Changing a nanobody against an HTH arsR-type domain-containing protein

The target is an HTH arsR-type domain-containing protein from Actinomycetes: MADDLFKALADPTRRRILDELVERNGQTLFEICARLTTKHGLGLSRQAISQHLAVLEAAGLVHTRRQGRCKFHDLDTEPLEHIVTRWLRPEAPESTP

The starting nanobody, numbered sequentially like the target, is: EVQLVESGGRLVRTGGSLRLSCAASGFTNGILGMGWFRQAPGKEREVVAAITWKIGTTWHADFVKGRFTISRDNAKNTVYLQMNSLKPEDTAVYYCAALSLRSLLGGVFEFNYWGQGTQVTVSS

A model of the two together, with the target as the first chain:
């Protein structure tokens, strides 16, 4: 739902998490926490970041996969493409796959 | 950052065909869409075609509809413009552009990465 998507994007920390995944996709919670601390000085707990990731996952912007004992978080931009089609060209699209 | 490199522009005769390519590199997993623009001397830059990156929804400007086709190859991070039935008025510098999530998150809702351009010249 578009409303859930915009709510997910409203939080500055969630936007930084998404930006981090643009830079380096497929990260564990530990890696995301470490990189946010290093790059932005964010002292948020692992639990706080995990809750943000859960909101992003519920909005469809993050998907998780397990590999061994690690859980990796992958960025998925597809939900945003339905919205930004108007900005690319607001007239009707010519095709849909 | 995203870097875009166009190729394939050259001199062709009226009625000819040409395929332009645009390779993306850098932080490409945030790309939401790509497009082709053109600018003829003394004219404003205009959108030619656009495509959404994962879904692949396309749009073509009316002045090229039926003659030009945008497509992409996600495995190669490349977008193409197939140009058929070329006319002298298609003569322009053609630019590749991208809209990224990173820019959208920064409040920019327009194409914000641009290539250097490739010249297409159509002779009579």
């Amino acid at each position: 739902m578009a409303d859930d998507l915009f709510k997910a994007l409203a939080d500055p920390t969630r936007r930084r998490i998404l930006d981090e995944l643009v830079e380096r996709n497929g990260q564990t919670l530990f890696e995301i926490c470490a990189r946010l601390t290093t790059k932005h000085g964010l002292g948020l707990s692992r639990q706080a970041i995990s809750q943000h990731l859960a909101v992003l996952e519920a909005a469809g912007l993050v998907h998780t996969r397990r590999q061994g004992r690690c859980k990796f978080h992958d960025l998925d931009t597809e939900p945003l493409e339905h919205i930004v089609t108007r900005w690319l060209r607001p007239e009707a699209p010519e095709s849909t796959p | 950052e995203v870097q875009l490199v166009e190729s394939g522009g050259r001199l062709v005769r009226t009625g000819g065909s040409l395929r332009l390519s645009c390779a993306a590199s850098g932080f490409t997993n945030g790309i939401l869409g790509m497009g082709w623009f053109r600018q003829a001397p003394g004219k404003e830059r205009e959108v030619v075609a656009a495509i959404t990156w994962k879904i692949g929804t396309t749009w073509h400007a009316d002045f090229v509809k039926g003659r030009f086709t945008i497509s992409r190859d996600n495995a190669k991070n490349t977008v193409y413009l197939q140009m058929n039935s070329l006319k002298p008025e298609d003569t322009a510098v053609y630019y590749c552009a991208a809209l990224s999530l990173r820019s959208l998150l920064g409040g920019v809702f327009e194409f914000n990465y641009w290539g250097q351009g490739t010249q297409v010249t159509v002779s009579s």

All structures here are modeled, so every effect on binding is a prediction, not a measurement.

What does L101Y do to the starting parent, whose CDR3 leucine touches target V22, L75 and L80? Predicted binding is about the same, and the parent stays. Tyrosine trades target L75 for L18 and hydrogen-bonds to D19, but binder L105 loses both L18 and D19, perhaps cancelling the benefit.

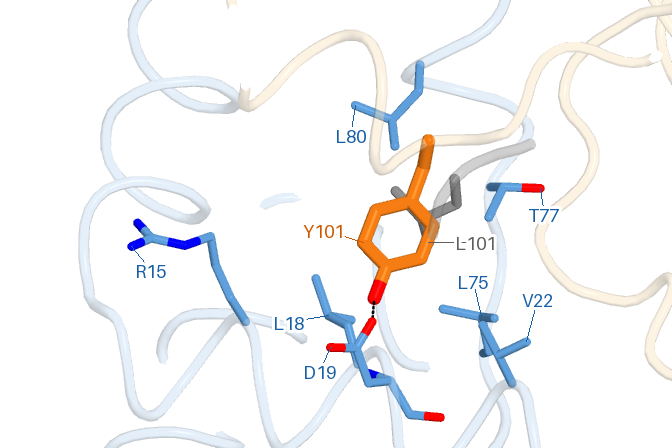
L101Y near target L18, D19, V22 and L80, with the old side chain gray, the new one orange and target residues blue. Only one of the repeated predictions is pictured each time, with dashes for its possible hydrogen bonds; a bond that most other predictions lack is treated as absent in the text.

What about F27V in CDR1 with T52I in CDR2, where the old residues meet target E23 and E81, respectively? The variant is predicted to bind worse and is dropped. It yields no reliable model of the complex, so contacts cannot explain the loss.

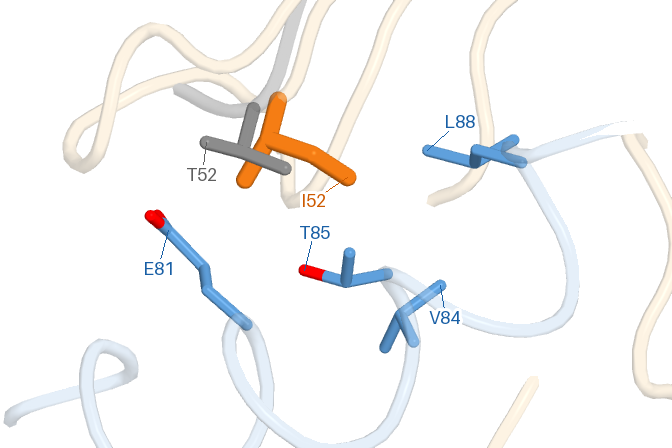
T52I near target E81, V84, T85 and L88.

Binder G33 in CDR1 grazes target L88, and L104 in CDR3 rests on target W87. What follows from G33L with L104V? Predicted binding is essentially unchanged, and neither is kept. L33 reaches target V84 and L88 while V104 has no lasting contact, so the effects may offset.

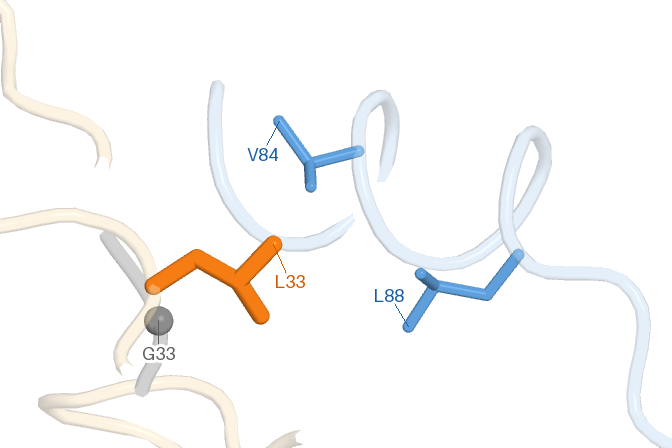
G33L beside target V84 and L88.

Binder N29 hydrogen-bonds to the backbone of target V22, and binder R102 forms salt bridges with target D19 and E23. How do N29P and R102L fare? They bring a predicted loss and are discarded. P29 touches target N25, and L102 touches target D19 and V22. Neither can replace the polar bonds, a plausible cost on this acidic patch.

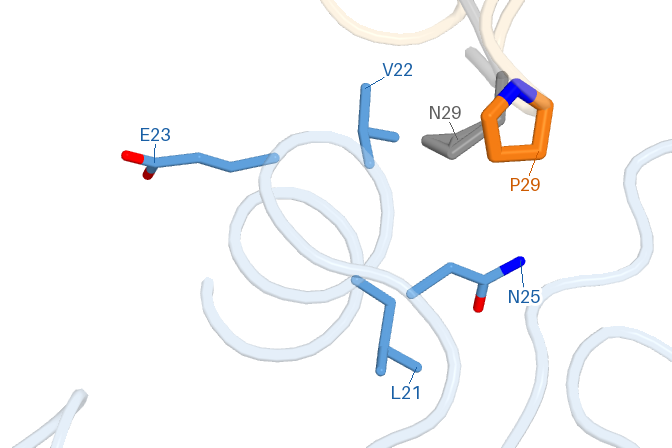
N29P near target V22, E23 and N25.

Does L105V matter, given that this CDR3 leucine lies against target R15, L18 and D19? Predicted binding hardly moves, and the parent stands. The shorter valine loses those contacts, but new ones may compensate, including binder A50 against target L88 and binder L101 against target L18.

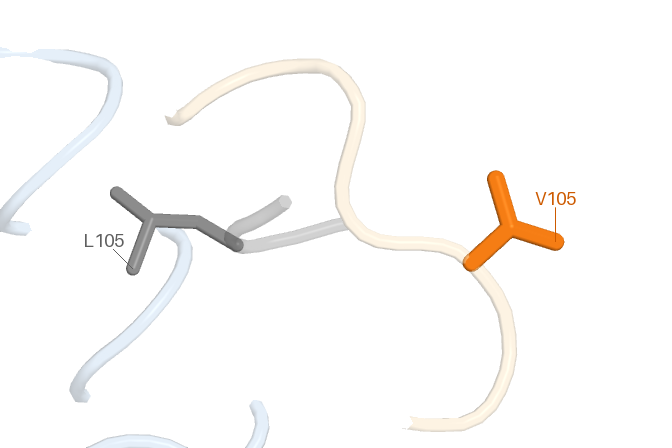
L105V, with the old binder overlaid on the new pose.

What happens with G33A and L99F, where the glycine skims target L88 and the CDR3 leucine contacts target V84 and L88? The pair is predicted to boost binding and becomes the parent. A33 still only skims L88, F99 sits on V84, and binder R102 and L105 lose target D19. Larger nonpolar side chains may fill space better, though the contacts do not explain the gain.

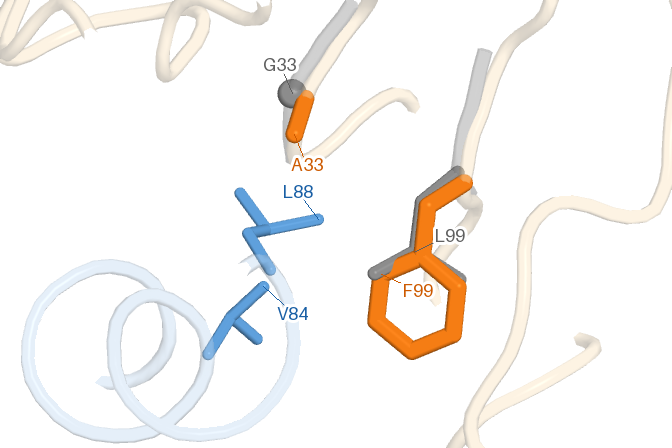
L99F and G33A beside target V84 and L88.

In CDR2, K54 forms a salt bridge with target D76, I55 touches target H82, and both lie against target E78 and E81. What do K54Y and I55K do? This variant is expected to be a weaker binder and is set aside. Both backbone hydrogen bonds to target E81 survive, but the D76 bridge and H82 contact disappear, which may account for the loss.

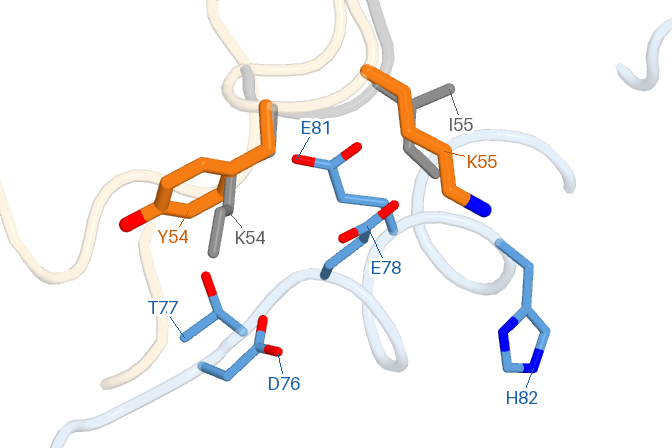
K54Y and I55K near target D76, E78, E81 and H82.

How about F27Y with F109P, whose phenylalanines rest on target E23 and W87, respectively? The result is a predicted gain, and both carry forward. Y27 adds a hydrogen bond to E23, P109 still touches W87, and binder A50 meets target L88. The hydroxyl plausibly suits the acidic partner, although its contribution is not isolated.

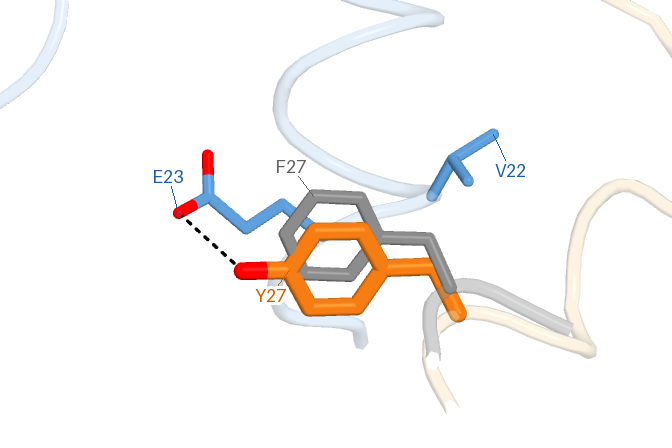
F27Y beside target V22 and E23.

Binder W53 bonds to target E81 through its backbone, while G106 in CDR3 has no stable partner. What comes of W53R with G106L? The variant is predicted to bind better and takes over as parent. R53 keeps the backbone bond, and L106 finds no steady contact. Binder T52 gains a hydrogen bond to target E81 as binder Y27 loses its bond to target E23. Positive charge may suit these acidic surroundings, or leucine may steady CDR3.

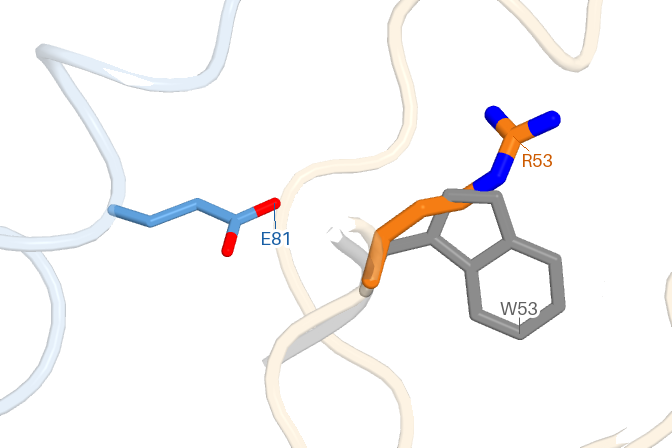
W53R beside target E81.

With binder Y27 against target E23 and binder L101 against target L75, what do Y27N and L101I do? Predicted binding stays level, so the parent remains. N27 hydrogen-bonds to the backbone of target V22, and I101 shifts to target L80, apparently an even exchange.

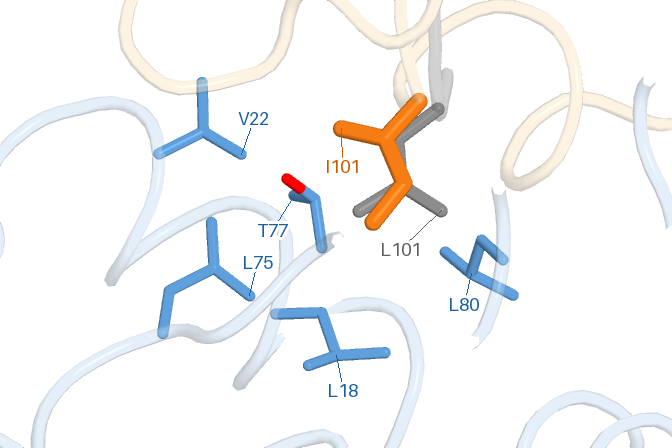
L101I near target V22, L75 and L80.

What if K54H replaces the lysine that contacts target D76, E78 and E81, while P109V replaces the proline on target W87? The changes are predicted to diminish binding and are not kept. V109 adds target L88, but H54 holds only target E81, and binder R53 loses its backbone bond there. Both variants that replace K54 lose the D76 salt bridge, suggesting that it matters, though neither tests it alone.

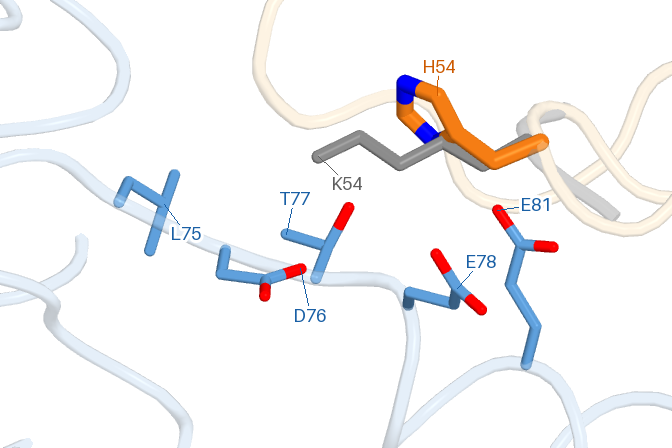
K54H near target D76, E78 and E81.

In CDR1, Y27 leans on target E23 and G30 brushes target V22. How does Y27Q with G30F turn out? A weaker binder is expected, and the parent is retained. F30 reaches target V22, L75 and T77, while Q27 makes no consistent contact. Losing the tyrosine's packing, or a backbone shape that glycine permits, may outweigh the added surface.

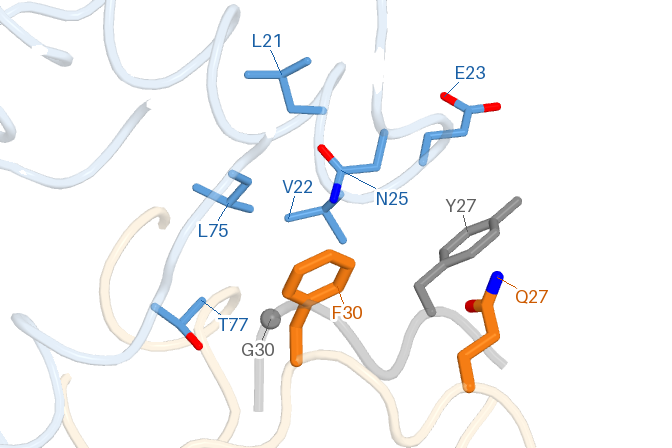
G30F and Y27Q near target V22, E23, L75 and T77.

Binder A33 now touches target L88, and binder L105 touches target R15 and L18. What is the effect of A33L with L105G? The predicted loss is large, and both are dropped. L33 contacts target V84 and L88, while G105 loses its partners. Leucine at 33 was tolerated earlier, pointing tentatively to the glycine. Since valine at 105 also shed contacts without penalty, a loosened CDR3 may be the cause.

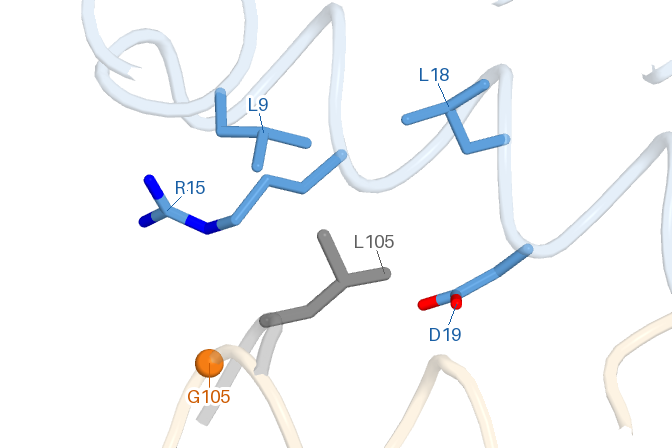
L105G near target L9, R15, L18 and D19.

What does L104I do alone, where the leucine contacts target L80 and W87? It is predicted to boost binding and joins the parent. I104 moves onto target I83. Binder F37 and F111 gain target W87 as binder P109 leaves it, and binder A33 gains target V84. Isoleucine is the same size as leucine, so its shape probably fits this nonpolar helix face better.

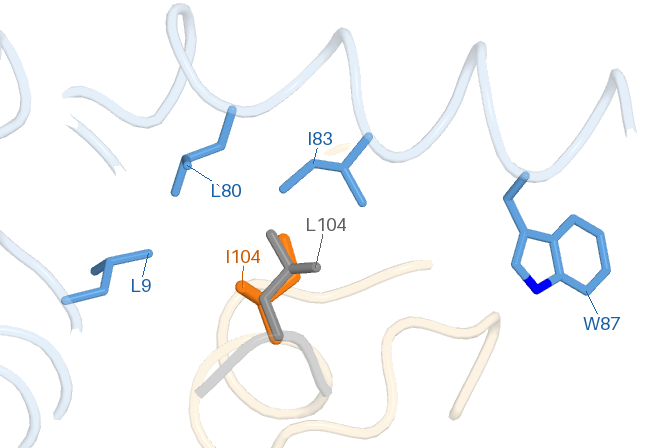
L104I near target L80, I83 and W87.

Binder G30 lightly touches target V22 and T77, and W59 in CDR2 lies on target L88. How do G30F and W59P fare together? The variant is predicted to bind far worse and is discarded. F30 again meets target V22, L75 and T77, and P59 touches target T85 and L88, but binder Y27, A33 and F37 lose their packing against target E23, V84 and W87. Proline may distort its strand, and F30 may share the blame.

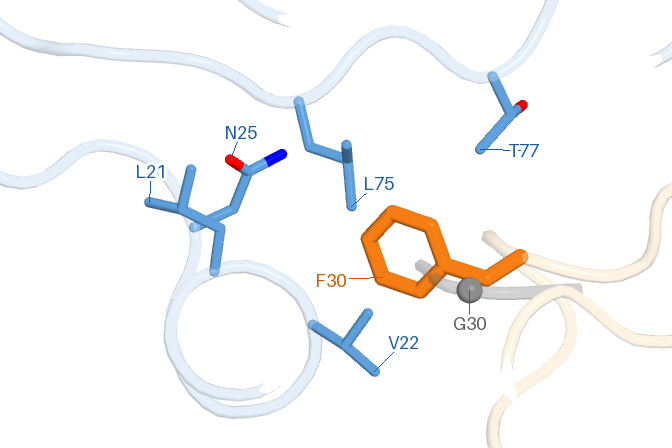
G30F near target V22, L75 and T77.

Binder Y27 hydrogen-bonds to target E23, and F111 in CDR3 rests on target W87. What results from Y27R with F111W? A much weaker binder is expected, so the parent stays. R27 forms a salt bridge with E23, but W111 shifts to target L88, and binder A33, F37 and W59 lose target V84, W87 and L88, respectively. The bulkier ring may disrupt this nonpolar cluster, although the arginine cannot be cleared.

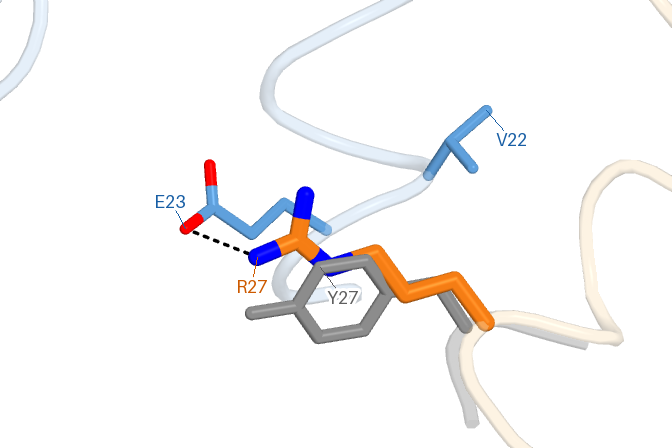
Y27R beside target V22 and E23.

The best design carries F27Y, G33A, W53R, L99F, L104I, G106L and F109P, and is predicted to bind far better than the start, with a confidently modeled interface: EVQLVESGGRLVRTGGSLRLSCAASGYTNGILAMGWFRQAPGKEREVVAAITRKIGTTWHADFVKGRFTISRDNAKNTVYLQMNSLKPEDTAVYYCAAFSLRSILLGVPEFNYWGQGTQVTVSS

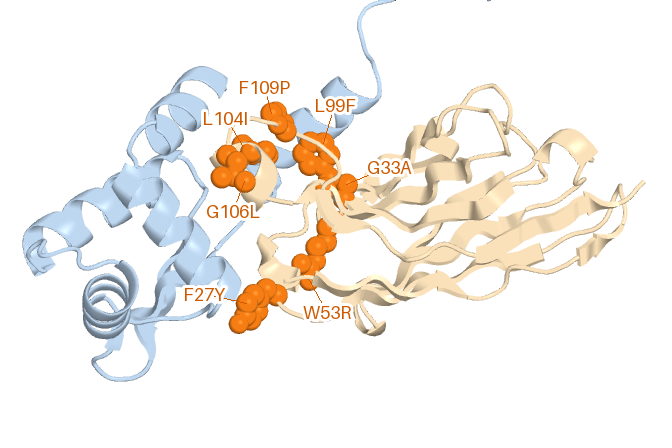
The final complex, with the target pale blue, the binder pale orange and side chains that differ from the start as orange spheres.

The predictions favor a binder that fits nonpolar side chains closely against target I83, V84, W87 and L88. Binder A33, F37, A50, W59, F99, I104, P109 and F111 supply them, with isoleucine at 104 the only gain isolated to one change. Binder L32, L101 and L105 extend the packing to target L80, L75 and L18.

Around this surface, the models favor positive charges and hydrogen-bond donors facing the target's acids: binder K54 with target D76, R102 with target D19, Y27 with target E23, and T52 and the backbone of binder residues 53 to 55 with target E81. On the evidence of paired changes, they disfavor removing the charges at binder 54 or 102, adding bulk at 30 or 111, and placing proline at 59 or glycine at 105. A new contact, even a salt bridge, need not bring a predicted gain when established packing is lost.